# Editing a minibinder against a Blastocystis trafficking protein particle complex subunit

The target is a trafficking protein particle complex subunit from Blastocystis.

Target sequence: MEDQPSTISAELLSLTYGAFISQIVKDYEDVTEINKQIDLLGYNMGLRLVEDYLSKTHTRGIKSFQATCQDVASKAFPMYTGVEASVENWNSDEQSCILRFTNNPLTLYVEIPDELKGIHYSGVYCGVIRGALEMIHMKVECVFKEDMLLGAPANEIKIRFIEYLDDSTQYMLDDE

Starting binder sequence: VIDVRFFDDMDDEEFDRLLEEFLQMMLKKNSDDEGTLSEEEAELMLIMLIEMLDLRRRFRRRRR

In silico complex, binder last:
Amino acid sequence: MEDQPSTISAELLSLTYGAFISQIVKDYEDVTEINKQIDLLGYNMGLRLVEDYLSKTHTRGIKSFQATCQDVASKAFPMYTGVEASVENWNSDEQSCILRFTNNPLTLYVEIPDELKGIHYSGVYCGVIRGALEMIHMKVECVFKEDMLLGAPANEIKIRFIEYLDDSTQYMLDDE
Amino acid sequence: VIDVRFFDDMDDEEFDRLLEEFLQMMLKKNSDDEGTLSEEEAELMLIMLIEMLDLRRRFRRRRR
Repeated sequence: MEDQPSTISAELLSLTYGAFISQIVKDYEDVTEINKQIDLLGYNMGLRLVEDYLSKTHTRGIKSFQATCQDVASKAFPMYTGVEASVENWNSDEQSCILRFTNNPLTLYVEIPDELKGIHYSGVYCGVIRGALEMIHMKVECVFKEDMLLGAPANEIKIRFIEYLDDSTQYMLDDE
Repeated sequence: VIDVRFFDDMDDEEFDRLLEEFLQMMLKKNSDDEGTLSEEEAELMLIMLIEMLDLRRRFRRRRR
């Protein structure tokens, strides 16, 4: 029986995402709207992905924001992408941190032309984190601060806590 | 390494078929896995494909 190794999956991920970005750029001409769609893709993915994460890790109860960010970096990132990330620059006054990683599977097999470097190609990561944390009752702001595609030495996402959301059930976003 | 503009020539119907074929391949693989593949990576890809197809469906409805 023939195996399908992880590297094949990563290659398909990178190329499929690149094709999708190309289609969004063609469909939407405005950079703001393009970035919004990239973020929305990630947000919708995050709503589903956190359910899978909690099921597979058997996580129960609500963690603090700081502990949750650490789980994103040290557990979720390697689980789903094979990339280890770190939480840095914790700021207790602002309730924020920097998620740093130096390997980006989304760009592994594609090149981004100069005319497209104004869009948030990797902004899907921010959407995923925002959607996932909202499902566990934490409203956050996520902004890509440094991007290796633009010449930075590492990728950095700032995650800032806004507020806890009302508690009803573990997975409820569309409460009925 | 491929320039993402390589995909510019693919029309909407070709891209949708590619996404659907990829989704079907991932669903089949996910249902009969004997252990060397990451279930988590497969789940991420499945979720991404589902949400990509949904966003494209919503876009086409808005263009009416």

All structures and binding effects described here are model predictions, and experiments might show something different.

## 1. F7W/M48V/M52V

The mutant F7W/M48V/M52V is predicted to bind far worse than its parent, the starting design. In the parent, Phe7 of helix 1 lies against target Gly18 and Ala19. On binder helix 3, Met48 meets target Leu13, Thr16 and Met45, while Met52 meets target Thr16, Tyr17, Phe20 and Leu41. The mutant cannot be placed reliably. Valine may be too short to replace either methionine, and tryptophan may crowd the target helix, but the effects cannot be separated.

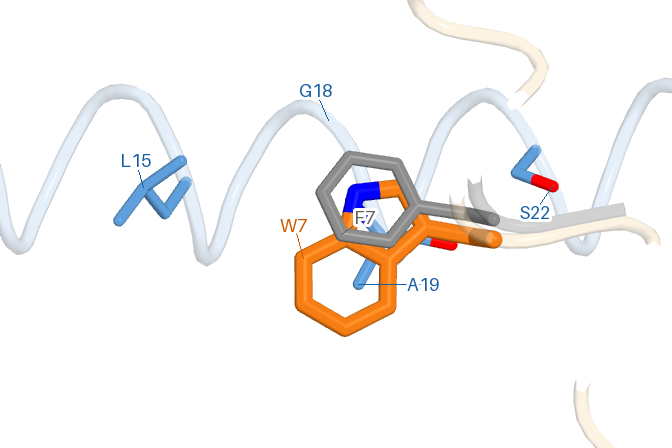
F7W beside target Leu15, Gly18, Ala19 and Ser22, with the old side chain gray, the new one orange and target residues blue. Each close-up shows one of several predicted models, with close polar atoms joined by dashes; a bond that most other predictions lack is treated as absent in the text.

## 2. V4R/F7M/D8H/D11Q

Predicted binding is weaker with V4R/F7M/D8H/D11Q, so the parent stays. Binder Val4 rests on target Val110, Ile112 and Pro113 and shares a backbone hydrogen bond with Glu111, while binder Asp8 hydrogen-bonds to target Ser22. None of the new residues holds a lasting contact, and binder Val1 and Ile2 also lose interactions with the target loop. Binder Arg56 gains target Gln23, but the N-terminal segment seems to loosen, perhaps because charged arginine suits its nonpolar site poorly.

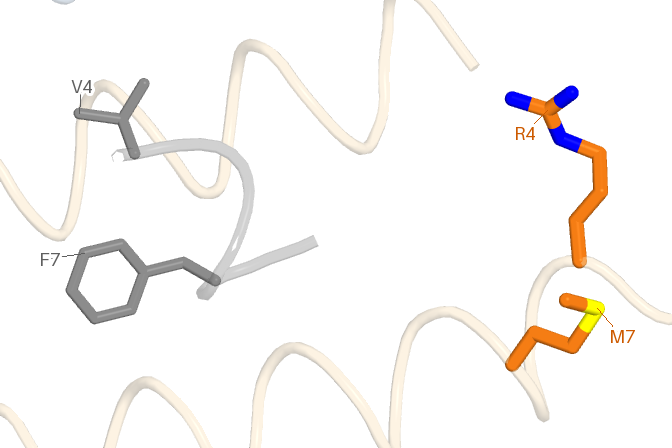
V4R and F7M, with the parent laid onto the new pose and no target residue close enough to draw.

## 3. L37V

L37V is predicted to be tolerated, with no clear gain, and is not kept. Leu37, in a binder loop, has no consistent target partner in this parent, and valine only grazes target Pro5. Shortening the side chain apparently has little packing to disturb.

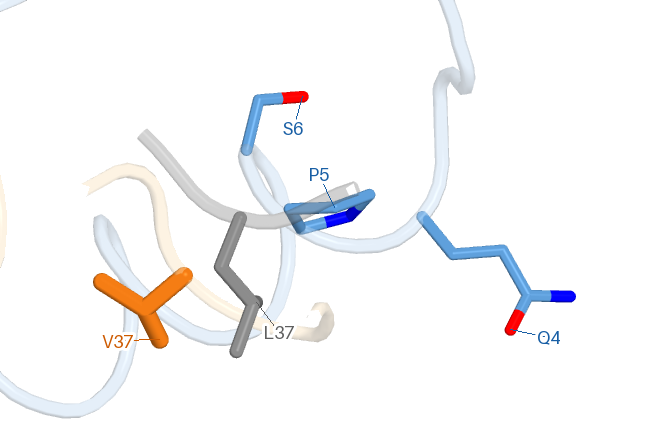
L37V near target Gln4, Pro5 and Ser6.

## 4. I47V

With I47V, predicted binding is about the same, and the parent is retained. Either side chain, projecting from binder helix 3, sits against target Met45, Arg48 and Leu49, so isoleucine's extra carbon seems dispensable. Elsewhere, binder Thr36 gains a backbone hydrogen bond to target Ser6, and binder Val4 loses touch with target Ile112.

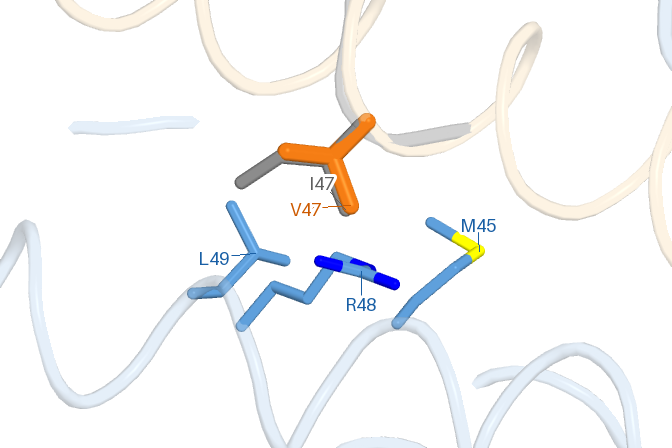
I47V beside target Met45, Arg48 and Leu49.

## 5. M10L/L19Y/L44I/E51N

M10L/L19Y/L44I/E51N is predicted to be highly damaging and is discarded. The parent's Glu51, on helix 3, lies along target Asn44, Met45 and Arg48 and forms a salt bridge with that arginine. Shorter, neutral asparagine cannot reproduce the charge pair. The other edits could also matter: binder Leu44 contacts target Leu49 and Tyr80, the backbone of binder Met10 bonds to target Gln23 and Lys26, and binder Leu19 brushes target Thr16. No dependable bound structure emerges to distinguish these possibilities.

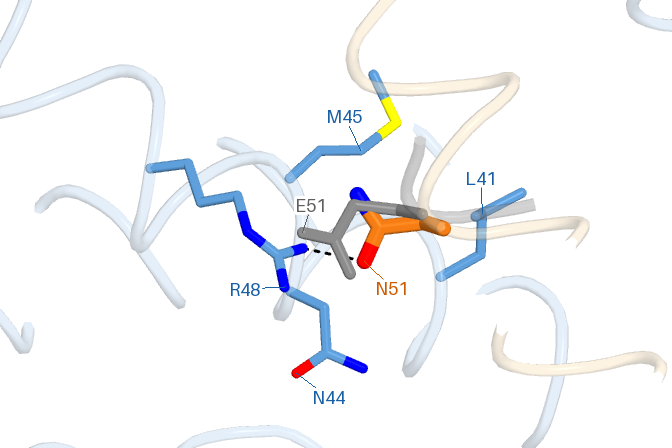
E51N with target Leu41, Asn44, Met45 and Arg48.

## 6. V1I/F7V/E51L/F59K

For V1I/F7V/E51L/F59K, predicted binding is much weaker, and the parent stands. The mutant's position on the target is uncertain, leaving only the old contacts as clues. Leucine removes the charge that pairs binder Glu51 with target Arg48. The binder also gives up the Phe7 ring over target Gly18 and Ala19, and the Phe59 ring against target Asp27 and Tyr28. V1I, beside target Val110 and Glu111, is chemically milder, though no edit can be singled out.

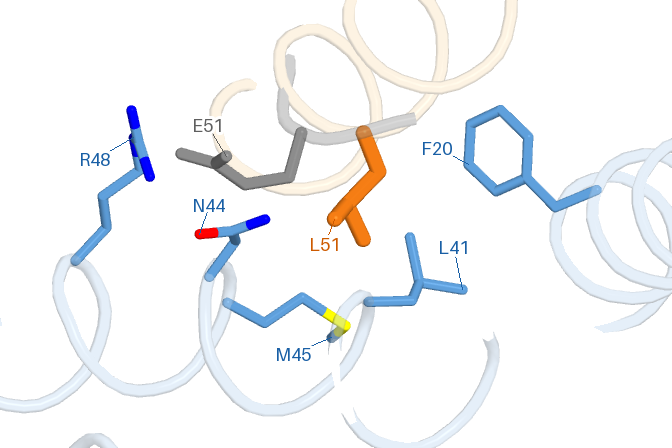
E51L with target Phe20, Leu41, Asn44, Met45 and Arg48.

## 7. E34W

E34W is predicted to bind better and becomes the parent. Neither glutamate nor tryptophan at this binder loop position makes a persistent contact with the target. Binder Arg56 now touches target Gln23, but it does so in the unsuccessful mutant 2 as well. The contacts do not explain the improvement.

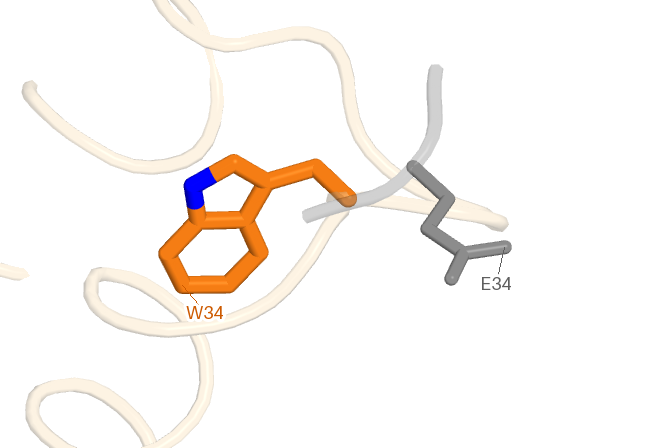
E34W, with the parent laid onto the new pose and no target residue near enough to draw.

## 8. F22L/T36D/R63K

F22L/T36D/R63K is predicted to be advantageous, and all three edits are carried forward. On binder helix 2, Phe22 contacts target Leu12, whereas leucine reaches both Leu12 and Thr16 and may fit between these helical turns more easily than a flat ring. Binder position 36 trades a glancing contact with target Ile8 for one with Ser9, and position 63 loses its faint contact with target Asp27. The backbone of binder Phe7 also gains a hydrogen bond to target Ser22. The credit belongs to the set.

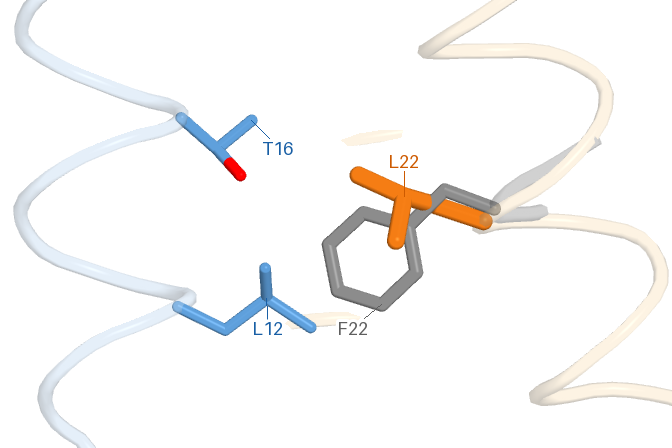
F22L beside target Leu12 and Thr16.

## 9. I2V/V4F/L44F/F59Y

Predicted binding is stronger with I2V/V4F/L44F/F59Y, which becomes the parent. Binder Val4 touches target Gly18, Ile112 and Pro113. Phenylalanine leaves Gly18 but adds Ile21, Ser22, Val110, Leu116 and Tyr121, spanning a largely nonpolar site between a target helix and loop. Binder Val2 picks up target Leu15, and the backbone hydrogen bonds to target Tyr109 and Glu111 persist.

On binder helix 3, Phe44 adds target Met45 to leucine's partners, Leu49 and Tyr80. Binder Tyr59 preserves the ring packing and hydrogen-bonds to the backbone of target Asp27. Binder Glu41 gains a hydrogen bond to the backbone of target Gly82, while binder Phe7 and Asp8 lose theirs to target Ser22. Fuller packing plausibly helps, but no edit is tested alone.

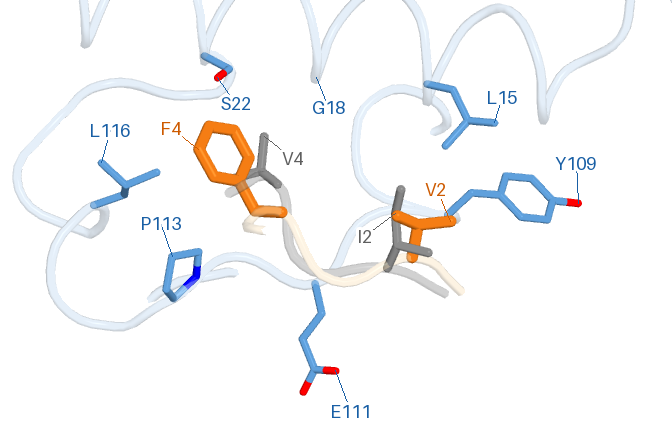
V4F and I2V with target Leu15, Gly18, Ser22, Tyr109, Glu111, Pro113 and Leu116.

## 10. F4L/D11S/K29A/E41M

F4L/D11S/K29A/E41M is predicted to bind about as well as the parent and is not adopted. Binder Leu4 keeps the backbone bond to target Glu111, but its packing shrinks to Gly18 and Pro113. Binder Met41 stays against target Tyr80 and Thr81 without glutamate's bond to Gly82, and binder positions 11 and 29 remain peripheral. Unless the edits offset one another, neither the Phe4 ring nor that lost bond is essential, which cautions against crediting them with the gain in mutant 9.

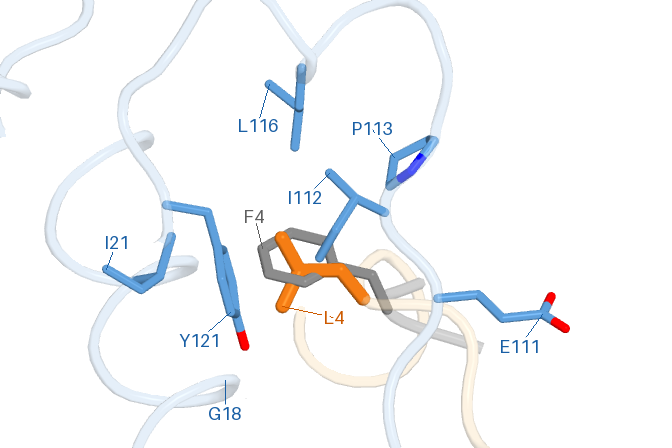
F4L among target Gly18, Ile21, Glu111, Ile112, Pro113, Leu116 and Tyr121.

## 11. D8M/L37V/L55M

D8M/L37V/L55M is predicted to be damaging and is dropped. Both methionines add packing: binder Met8 against target Ser22 and Lys26, and binder Met55 against target Phe20 and Gln37. However, the parent's Leu37 now covers target Ile8, Ser9 and Ala10, and valine retains only Ser9. Binder Met25 also loses target Ile8, and binder Phe7 loses target Ser22. L37V, harmless in mutant 3, may cost more once the loop is engaged, although the methionines could equally be responsible.

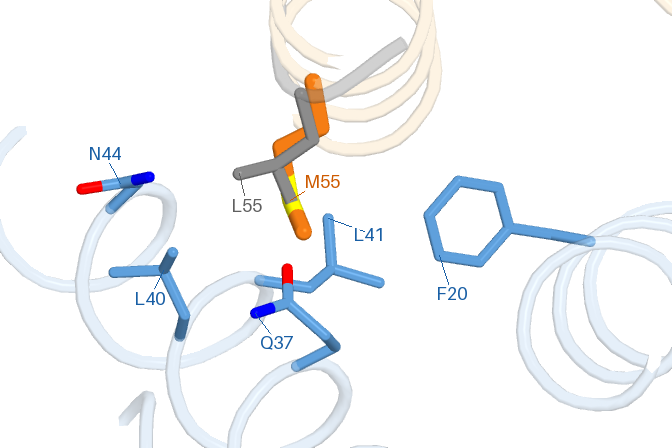
L55M with target Phe20, Gln37, Leu40, Leu41 and Asn44.

## 12. M52I

The single edit M52I is predicted to bind worse, so methionine stays. Binder Met52 reaches target Tyr17, Phe20 and Leu41, whereas isoleucine misses Tyr17. Since both side chains are nonpolar and similar in size, shape is the likely cause: an unbranched, flexible chain can extend where one branched near the backbone cannot. The same reasoning fits valine in mutant 1.

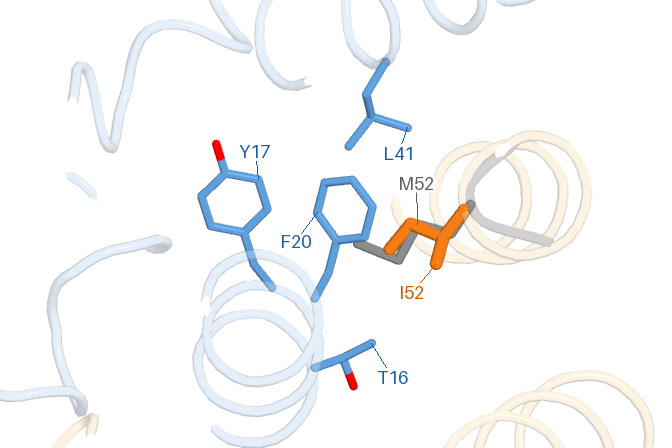
M52I beside target Thr16, Tyr17, Phe20 and Leu41.

## 13. I47T

Predicted binding is essentially unchanged by I47T, which is not carried forward. Threonine keeps isoleucine's contacts with target Met45, Arg48 and Leu49, and binder Arg56 again picks up target Gln23. Together with I47V, this suggests that the site accepts a smaller branched side chain, even one bearing a hydroxyl.

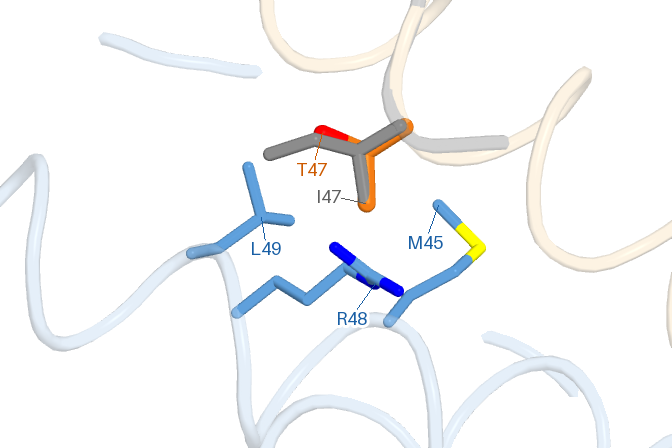
I47T beside target Met45, Arg48 and Leu49.

## 14. D11E/D12E/F15Y

The mutant D11E/D12E/F15Y is predicted to bind worse and is set aside. On binder helix 2, Tyr15 meets the same target residues as phenylalanine: Ala19, Phe20 and Gln23. Binder positions 11 and 12 only skim target Gln23, before and after. Partly burying the new hydroxyl could carry a cost, but the contacts show no cause.

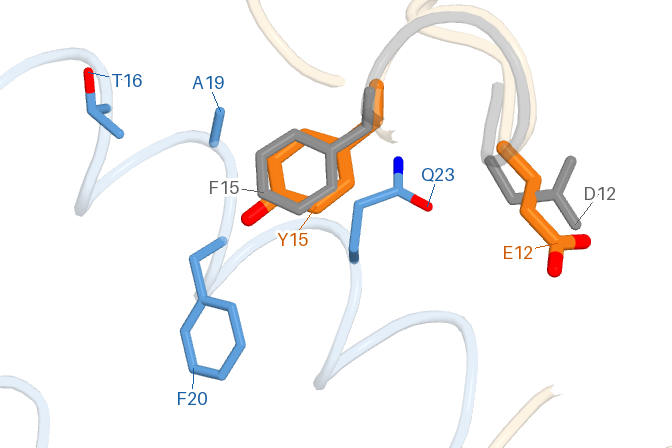
F15Y and D12E with target Thr16, Ala19, Phe20 and Gln23.

## 15. D3A/D11F/D12S/E51K

D3A/D11F/D12S/E51K is predicted to be severely damaging, leaving the parent in place. The three binder aspartates make only marginal contact, with target Glu111 or Gln23. E51K, by contrast, replaces the salt-bridge partner of target Arg48 with a like charge. Repulsion is a reasonable inference, although the mutant has no trustworthy bound pose and the other edits also remove negative charge.

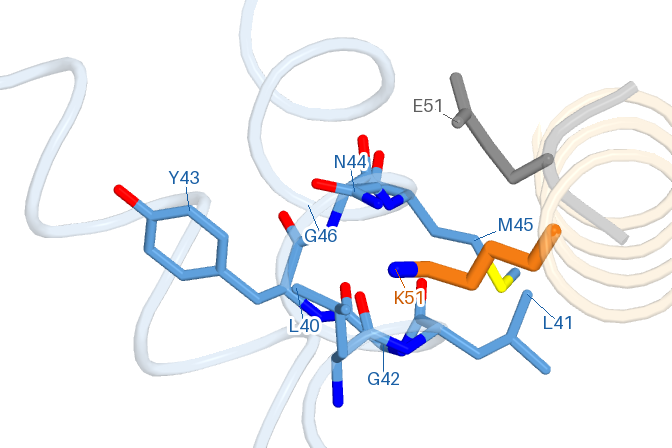
E51K, with the mutant laid onto the parent's pose beside target residues Leu40 through Gly46.

## 16. R5Y/F15N/M52R

Predicted binding is far weaker for R5Y/F15N/M52R, and the parent is kept. Binder Arg52 abandons target Tyr17 and Leu41, forming a hydrogen bond to Gln23 and a salt bridge with Asp27. Binder Asn15 hydrogen-bonds to target Gln23 and the Ala19 backbone but loses the ring's packing on Ala19 and Phe20. Binder Tyr5 touches target Pro113 and replaces the salt bridge to Glu115 with a hydrogen bond. The new polar bonds probably fail to repay the lost hydrophobic burial, since polar groups must shed water to form them.

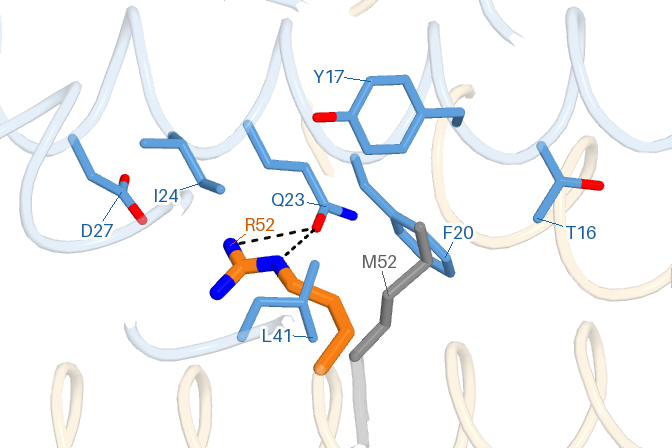
M52R with target Thr16, Tyr17, Phe20, Gln23, Ile24, Asp27 and Leu41.

## What the target wants from a binder

The best design is mutant 9, which carries I2V/V4F/F22L/E34W/T36D/L44F/F59Y/R63K. It is predicted to bind far better than the starting design, with a confidently modelled interface.

Final binder sequence: VVDFRFFDDMDDEEFDRLLEELLQMMLKKNSDDWGDLSEEEAEFMLIMLIEMLDLRRRYRRRKR

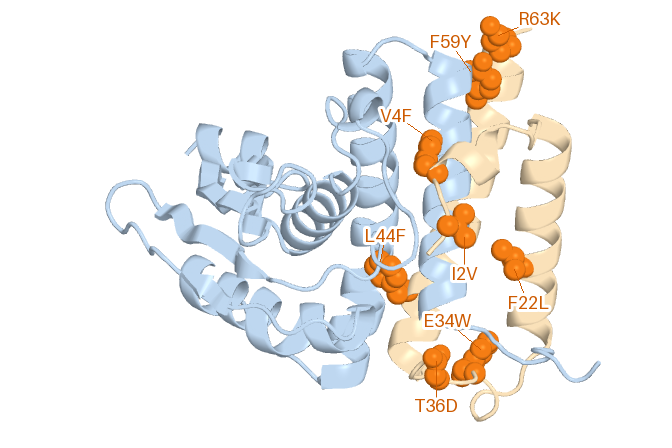
The whole final complex, with the target pale blue, the binder pale orange and side chains that differ from the start as orange spheres.

The predictions favor a broad nonpolar face against the target's helices. The clearest case is binder Met52, whose flexible chain reaches target Tyr17, Phe20 and Leu41. They also favor keeping binder Phe7, Phe15 and Met48, along with an acidic Glu51 opposite target Arg48, although that evidence comes from combined edits. Binder Leu22, Phe44 and Tyr59 belong to advantageous sets, and Trp34 helps for no evident reason.

At the binder's N-terminus, the favored arrangement pairs the backbone with target Tyr109 and Glu111 and places phenylalanine or leucine at binder position 4. Binder position 47 is permissive, accepting isoleucine, valine or threonine. The predictions argue against branching or charge at binder position 52 and, less directly, against arginine at 4, added polarity at 15 and loss of the acid at 51. Extra contacts alone do not ensure stronger predicted binding, particularly when polar bonds replace nonpolar packing.